# Designing an antibody Fv against the ribonuclease P protein

The target is the protein component of ribonuclease P, the enzyme that trims precursor tRNAs, from Alphaproteobacteria. The site is a patch of loops and adjoining strand, together with a few residues near the N-terminus.

Target sequence: MTHLERLRIRPDFLAAAKGEKKPMPGLVLQARVNSDHNHIRYGLTTSKKVGNAVARNRVRRRLRVAAEQILPHSGRRGFDYVLIGRQATLARTFRDLLKDLESAIKRIHVTPQGTQNAPQGNVSSNSDLNKRS

Starting Fv: VH: DVQLQESGPSLVKPSQTLSLTCSVTGDSITSSSWSWIRKFPGNRLEYMGYVYYSGKLYYNPSLKSRISITRDTSKNQYYLDLNSVTTEDTATYYCANRGLGYWGQGTLVTVSA VL: DIVLTQSPATLSVTPGNSVSLSCRASQSVEQLLHWYQQKSHESPRLLIKAATIRASGIPSRFSGSGSGTDFTLSINSVETEDFGMYFCQQNQGDISTFGGGTKLEIK

Folding the sequences together gives this model.
């Protein structure tokens, strides 16, 4: 079984923030390779504009459930992901949130054609990205 | 900036325990996972084991009965003990983070009578 | 155990030429394959992580490709400072294994 682990220390969140980033309607995904592990790890944050503590906790719960459904199959081992909740996360249907996350993961690992020095993962199929736009 | 430095004896007699220390600066030992690797004569590298940041231990099965890795968080050090050494344990020993992006300088340990 | 087979064992090259080094895994390691350089009397240096991602500070003449079982390290326009040993390493399991290495030497 693929092990999911939560990020627990601030330096790992900061490192992910300097990595690749894919904004989607219901969330923002950050990703970076972390050779210190061979699992899939994820962290959850919320933007300041989400609202009060109740709203932020609801956003984190929705993102946690989405991550635990999608990442074991769609995430790459050896990567840290950070899911950033936004105000729109509250209004997004859960089905669309799952689609957003899956699309973000596929897009964040694509190497654009013609780009030199693209250190992120292997090239993904462009047809999957076009279906989502 | 993370730096690692091995220390310990350069000569160990057969059947004794090889004991090495890795001193870590620039990072807390509990914030990362830390490993021991050795390089035999002839350029063969062997991953010996690591301690996960939680404290959980992972050992190479070929060494399981002989290896021990421990930490001292107050000194920011971690340790290798390899029991019952033979001449086949002669190697350069390295400490490194688990991701192997930061390495110590290496220390040659010779096992001979 | 996952065996990594590197080829060739030795590669002689004139500076300025380009080379490719091979690493083959006995079973899929996905993208969990990393490349290291070790020069004489130095510690190993991480070059490529996750098969294709250059480590910080690594010159762009180094690149990696592959996934699953077949991996390649490419060095475009070899420089004199590039001679030494090159190792691949997998961390698919809890304990890593290394390939036997390729020695890159001046022709």
């Amino acid at each position: 079984m693929t092990h999911l682990e939560r990020l627990r220390i601030r330096p790992d969140f900061l490192a992910a923030a300097k990595g690749e980033k894919k904004p989607m309607p219901g969330l923002v995904l950050q990703a970076r390779v972390n050779s210190d592990h061979n699992h899939i790890r994820y962290g959850l944050t919320t933007s300041k504009k989400v609202g009060n503590a109740v709203a932020r906790n609801r956003v984190r719960r929705r993102l946690r459930v989405a991550a635990e459904q999608i990442l074991p199959h769609s995430g790459r081992r050896g990567f840290d992901y950070v899911l950033i909740g936004r105000q729109a996360t509250l209004a997004r249907t859960f089905r669309d949130l799952l689609k957003d996350l899956e699309s973000a993961i596929k897009r964040i690992h694509v190497t654009p054609q013609g780009t030199q020095n693209a250190p992120q993962g292997n090239v993904s199929s462009n047809s999957d990205l076009n279906k989502r736009s | 900036d993370v730096q690692l430095q091995e220390s310990g004896p350069s000569l160990v007699k057969p059947s004794q325990t090889l004991s090495l220390t890795c001193s870590v600066t620039g990072d807390s030992i509990t914030s990362s996972s830390w490993s021991w690797i050795r390089k035999f004569p002839g350029n063969r590298l062997e991953y010996m084991g690591y301690v996960y940041y939680s404290g959980k231990l992972y050992y190479n099965p070929s060494l399981k009965s002989r290896i021990s890795i421990t930490r001292d968080t107050s000194k920011n050090q971690y340790y290798l003990d390899l029991n019952s050494v033979t001449t086949e344990d002669t190697a350069t020993y390295y400490c490194a983070n688990r991701g192997l992006g930061y390495w110590g300088q290496g220390t040659l340990v010779t096992v001979s009578a | 155990d996952i065996v990594l087979t590197q080829s060739p064992a030795t590669l002689s090259v004139t500076p300025g030429n380009s080379v490719s080094l091979s690493c083959r895994a006995s079973q899929s390691v996905e993208q969990l394959l990393h490349w290291y350089q070790q020069k004489s009397h130095e510690s190993p240096r991480l070059l490529i992580k996750a098969a294709t991602i250059r480590a910080s500070g690594i010159p762009s003449r180094f690149s990696g490709s592959g996934s699953g079982t077949d991996f390649t390290l490419s060095i475009n326009s070899v420089e004199t400072e590039d001679f030494g040993m090159y190792f691949c390493q997998q961390n698919q399991g809890d304990i890593s294994t290394f390939g036997g290495g390729t020695k890159l030497e001046i022709k």

All structures and changes in binding here come from computational predictions, with nothing measured. Numbering is sequential along each chain and follows no antibody scheme.

## The target loops and the neighboring strands

The first mutant is light-chain Glu30→Trp, at a CDR-L1 residue that forms a salt bridge with target Arg77. It is expected to be a far weaker binder than the start. No reliable bound arrangement emerges, plausibly because a bulky, neutral ring cannot supply the charge that pairs with arginine.

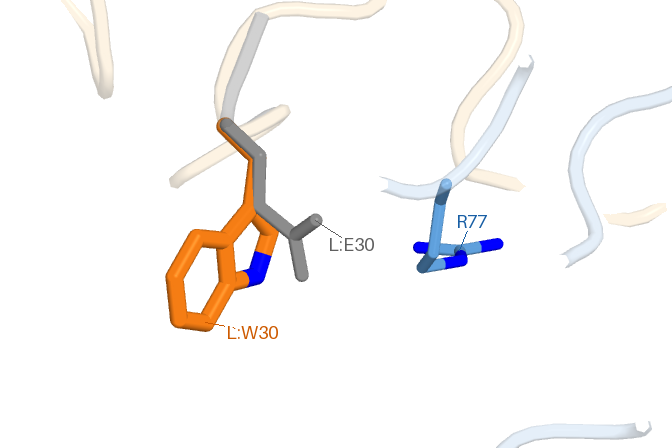
Light-chain Glu30→Trp is overlaid on the earlier pose beside target Arg77, with the old side chain gray, the new one orange and target residues blue. The close-ups each come from a single predicted structure, whose polar contacts are dashed; the text follows the consensus of the predictions, so the two can differ.

Next comes heavy-chain Ser32→Lys + light-chain Asp94→His, whose original residues only graze target Asp36 and Asn38, respectively. The pair is expected to enhance affinity and becomes the best design so far. The binder shifts, but both new side chains remain marginal, so the contacts do not explain the gain.

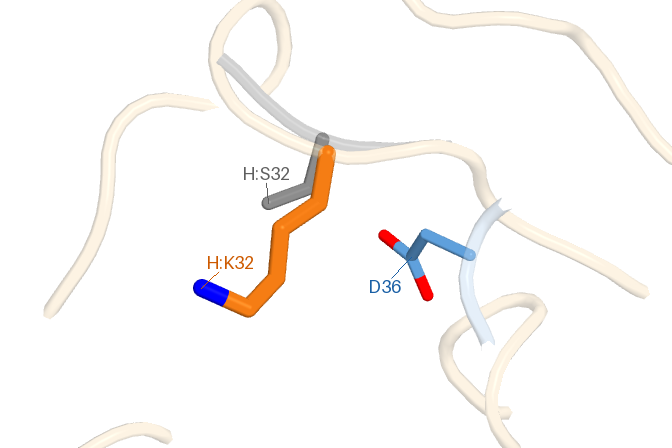
Heavy-chain Ser32→Lys is shown near target Asp36, with the old binder overlaid on the new pose.

Light-chain Ile53→Tyr changes a CDR-L2 residue resting against target Val33 and Phe79. This mutant is expected to be a stronger binder and is carried forward. Tyrosine keeps those partners and reaches target Ala118 and Pro119, so its broad ring probably covers more nonpolar surface. As the pose adjusts, light-chain Gln31 gains a hydrogen bond to target Arg76, and heavy-chain Tyr53 settles against target Glu5.

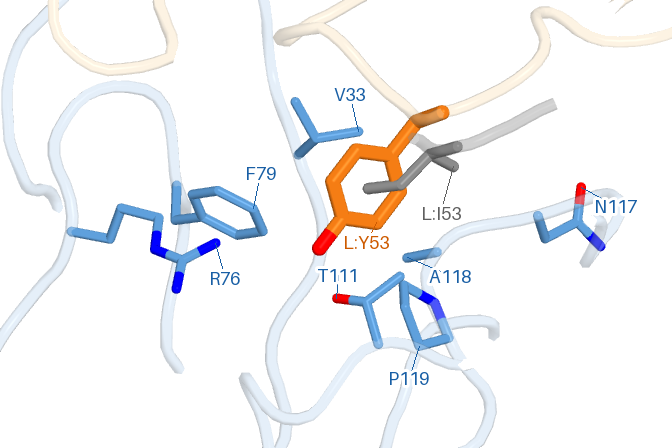
Light-chain Ile53→Tyr is shown with target residues including Val33, Phe79, Ala118 and Pro119.

In heavy-chain Arg98→His + light-chain Glu30→Tyr, the CDR-H3 arginine lies against target Asp36 and bonds to it through the backbone, while the glutamate pairs with target Arg77. The combination is expected to reduce affinity relative to the best design so far. Histidine still touches Asp36 without the hydrogen bond, and tyrosine only brushes Arg77. Either loss could be responsible.

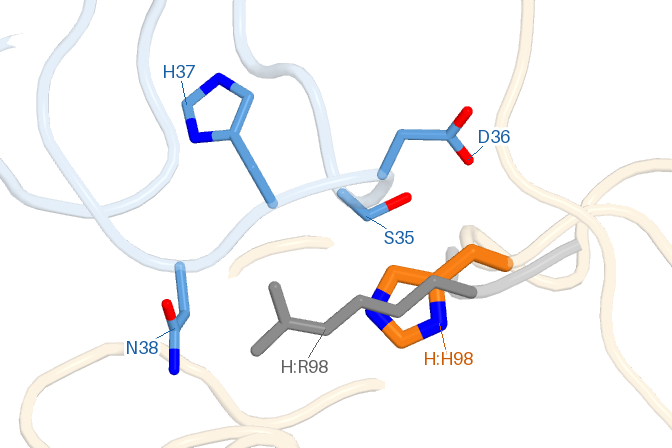
Heavy-chain Arg98→His is shown beside target Ser35, Asp36, His37 and Asn38.

Light-chain Arg54→His alters a CDR-L2 residue in faint contact with target Thr115 and Gln116. Predicted affinity is about the same, so arginine stays. Histidine meets target Asn117, but in the shifted pose heavy-chain Tyr52 and Tyr53 lose their packing against target His39 and Glu5. These changes may cancel out.

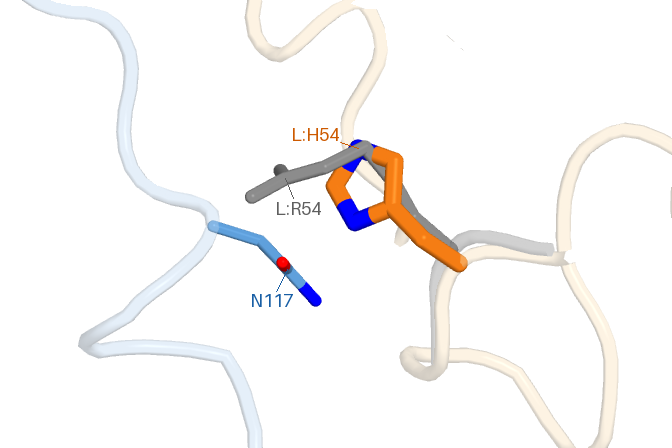
Light-chain Arg54→His is shown near target Asn117, with the old binder overlaid on the new pose.

## Around target Asn38 and Arg77

Light-chain Leu32→Tyr replaces a CDR-L1 side chain nestled against target Asn38 and Arg77. The mutant is expected to be a much weaker binder and is dropped. It has no dependable docked pose, suggesting that this spot has little room for a long ring tipped with a hydroxyl.

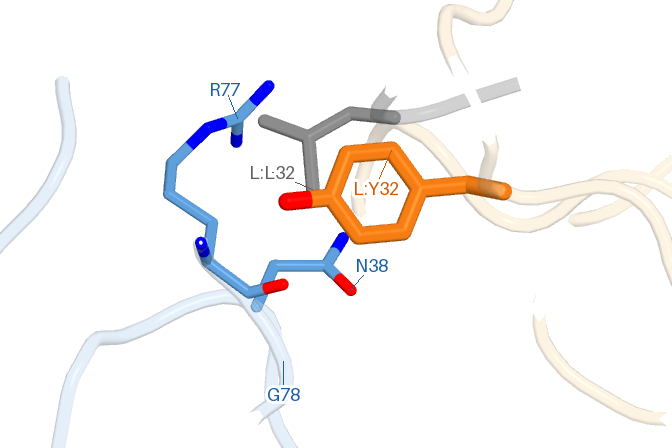
Light-chain Leu32→Tyr is shown with target Asn38, Arg77 and Gly78.

Heavy-chain Ser31→Ala + light-chain Leu32→Ile changes the same leucine, along with a serine that skims target Ile9. Together they are expected to reduce affinity, and neither is kept. Both new residues retain their partners, but the pose moves, and light-chain Gln31 and Gln92 lose side-chain hydrogen bonds to target Arg76 and Arg77. Isoleucine's branching nearer the backbone may disturb the fit, though the alanine could also contribute.

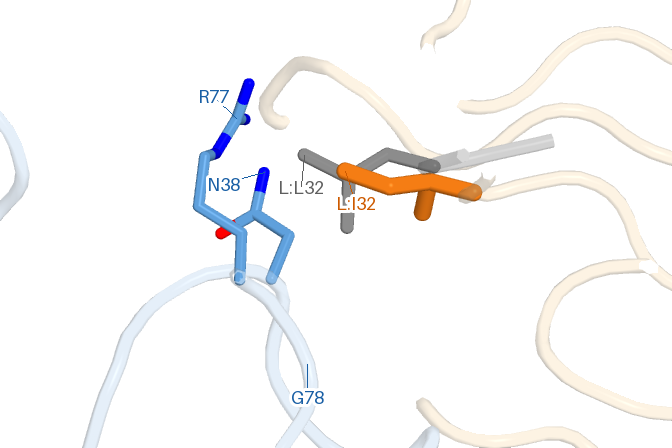
Light-chain Leu32→Ile is shown with target Asn38, Arg77 and Gly78.

Light-chain Gln92→Tyr concerns a CDR-L3 residue whose backbone bonds to target Asn38 and Arg77 and whose side chain also bonds to Arg77. Affinity is expected to change little, and the best design so far stands. The backbone bonds survive, the ring leans on Arg77, and light-chain Asn91 gains a bond to the backbone of target Ser35. The glutamine side chain therefore seems replaceable.

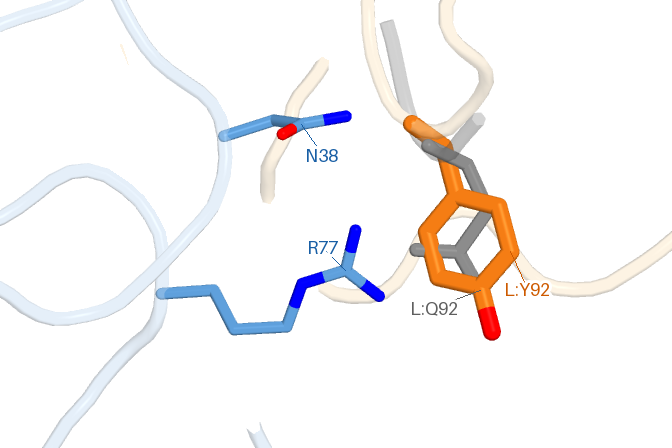
Light-chain Gln92→Tyr is shown beside target Asn38 and Arg77.

## The Val33 patch and the heavy-chain edge

Heavy-chain Thr30→Arg + light-chain Tyr53→Ser replaces a threonine just within reach of target Arg8 and the tyrosine covering target Val33, Phe79, Ala118 and Pro119. A weaker binder is expected, so both are discarded. Arginine finds no stable partner, and serine scarcely reaches Val33. Lost nonpolar coverage is the likely cause, consistent with tyrosine's earlier advantage over isoleucine, although this pair does not isolate it.

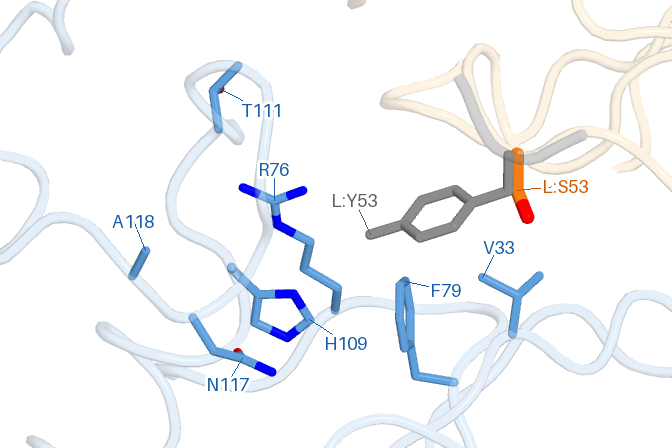
Light-chain Tyr53→Ser is shown with target residues including Val33, Phe79 and Ala118.

Light-chain Glu30→Gln + Leu32→Phe + Lys49→Glu changes the salt bridge to target Arg77, the leucine against target Asn38 and Arg77, and a framework lysine touching target Val33. This set is expected to reduce affinity and is left behind. Glutamine offers Arg77 a neutral hydrogen bond, phenylalanine additionally reaches target Gly78, and glutamate keeps Val33 while bonding to target Ser35. Heavy-chain Tyr53 moves toward target Arg41, and light-chain Gln31 loses its bond to target Arg76. The new contacts may not repay the lost charge pairing, but no single replacement can be blamed.

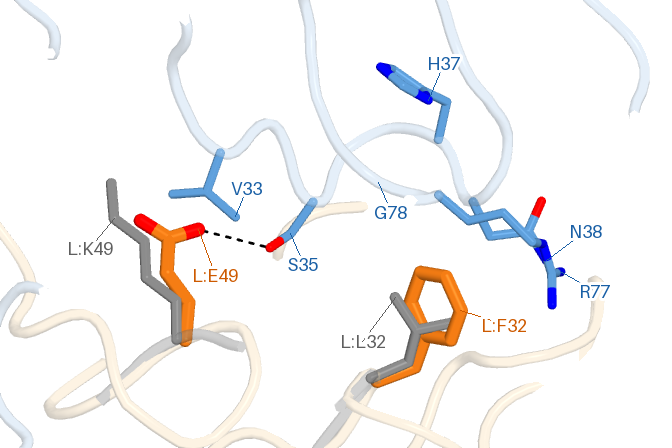
Light-chain Leu32→Phe and Lys49→Glu are shown near target Val33, Ser35, Asn38 and Arg77, with the old binder overlaid on the new pose.

Another mutant combines heavy-chain Tyr52→Ser + light-chain Gln31→Tyr + light-chain Gln92→Leu. The original residues hydrogen-bond to target Glu5 and His39, to Arg76, and to Asn38 and Arg77, respectively. It is expected to be a stronger binder and becomes the best design so far.

Serine has no lasting target contact, tyrosine lies against Arg76, and leucine keeps only the backbone bond to Asn38. The binder repositions: heavy-chain Tyr53 leaves target Glu5, light-chain Ala50 meets target Phe79, and light-chain Tyr53 bonds to target His109. Closer seating of the light chain may outweigh the lost bonds, though the credit belongs to the whole set.

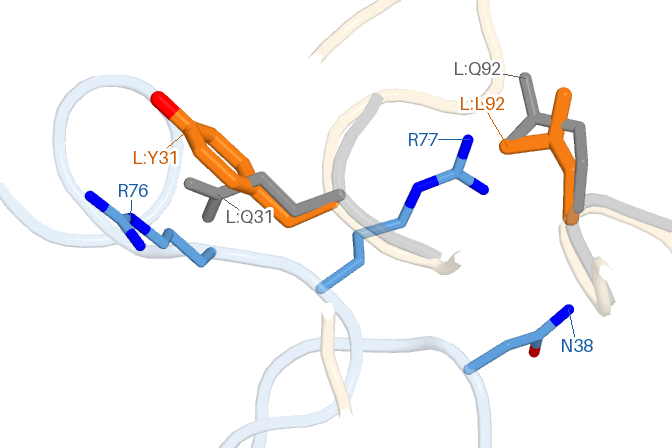
Light-chain Gln92→Leu and Gln31→Tyr are shown near target Asn38, Arg76 and Arg77, with the old binder overlaid on the new pose.

## Target Arg76, Gln113 and the Asp36 loop

In light-chain Tyr31→Leu + Arg54→Lys, the tyrosine rests on target Arg76, and the arginine now bonds to the backbone of target Gln113. These replacements are expected to reduce affinity sharply and are not retained. Leucine touches Arg76 and target Phe79, while lysine makes no persistent contact. Losing an aromatic face against arginine, the bond to Gln113, or both could explain the drop.

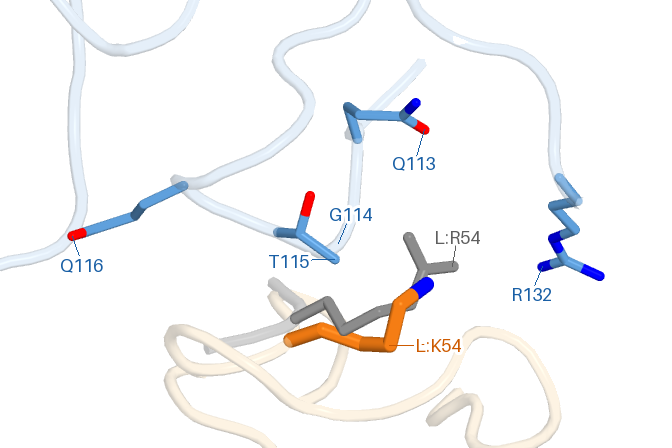
Light-chain Arg54→Lys is shown with target residues including Gln113, Thr115 and Gln116.

Heavy-chain Gly99→Gln adds a side chain where the CDR-H3 backbone bonds to target Asp36. The expected result is a far weaker binder, so glycine stays. Glutamine engages target Ser35 instead, the pose shifts, and heavy-chain Asn97 also loses its bond to Asp36. Glycine's small size probably lets the loop close around that aspartate.

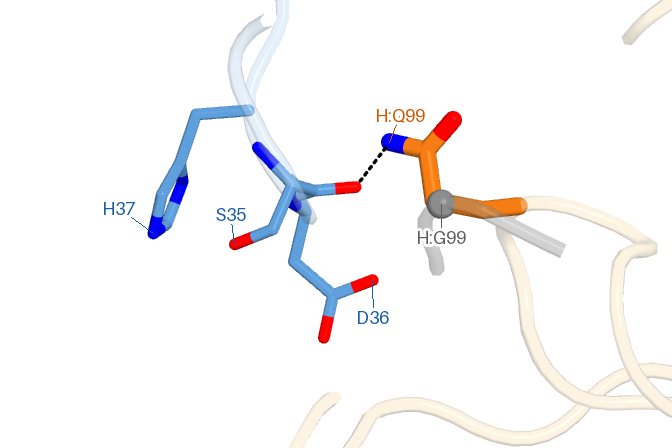
Heavy-chain Gly99→Gln is shown beside target Ser35, Asp36 and His37.

Light-chain Gly93→Lys changes a CDR-L3 residue that now only skims target Asn38. Essentially unchanged affinity is expected, and the replacement is not adopted. Lysine remains peripheral, which may explain the tolerance, although light-chain Asn91 gains a bond to the backbone of target Ser35.

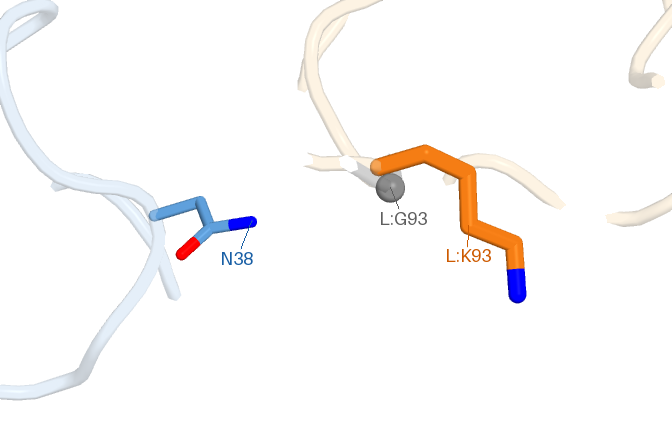
Light-chain Gly93→Lys is shown near target Asn38.

## The whole interface

The best design overall carries heavy-chain Ser32→Lys + Tyr52→Ser and light-chain Gln31→Tyr + Ile53→Tyr + Gln92→Leu + Asp94→His. It is expected to be a much stronger binder than the start, with moderate confidence in the modelled interface.

Final Fv: VH: DVQLQESGPSLVKPSQTLSLTCSVTGDSITSKSWSWIRKFPGNRLEYMGYVSYSGKLYYNPSLKSRISITRDTSKNQYYLDLNSVTTEDTATYYCANRGLGYWGQGTLVTVSA VL: DIVLTQSPATLSVTPGNSVSLSCRASQSVEYLLHWYQQKSHESPRLLIKAATYRASGIPSRFSGSGSGTDFTLSINSVETEDFGMYFCQQNLGHISTFGGGTKLEIK

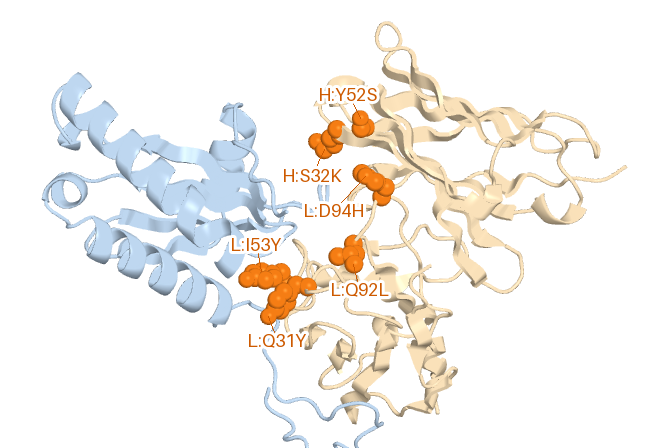
The final complex shows the target in pale blue and the binder in pale orange, with side chains that differ from the start as orange spheres.

The predictions favor a binder that holds the target loops with polar contacts and covers the adjacent nonpolar patch. Target Asp36 takes hydrogen bonds from heavy-chain Asn97 and the Gly99 backbone, with Arg98 alongside. Target Arg77 suits an acidic partner at light-chain 30. Leucine at light-chain 32 fits against Arg77 and target Asn38, which also bonds to the backbone of light-chain 91 and 92.

On the light chain, the predictions also favor tyrosine at 53 over target Val33 and Phe79, flanked by Lys49 and Ala50. Tyr31 against target Arg76 and Arg54 near target Gln113 are worth keeping together, while positions 92 and 93 appear more permissive. The predictions argue most clearly against tryptophan at light-chain 30, tyrosine at light-chain 32 and glutamine at heavy-chain 99, and more tentatively against any neutral residue at light-chain 30 or a small one at light-chain 53.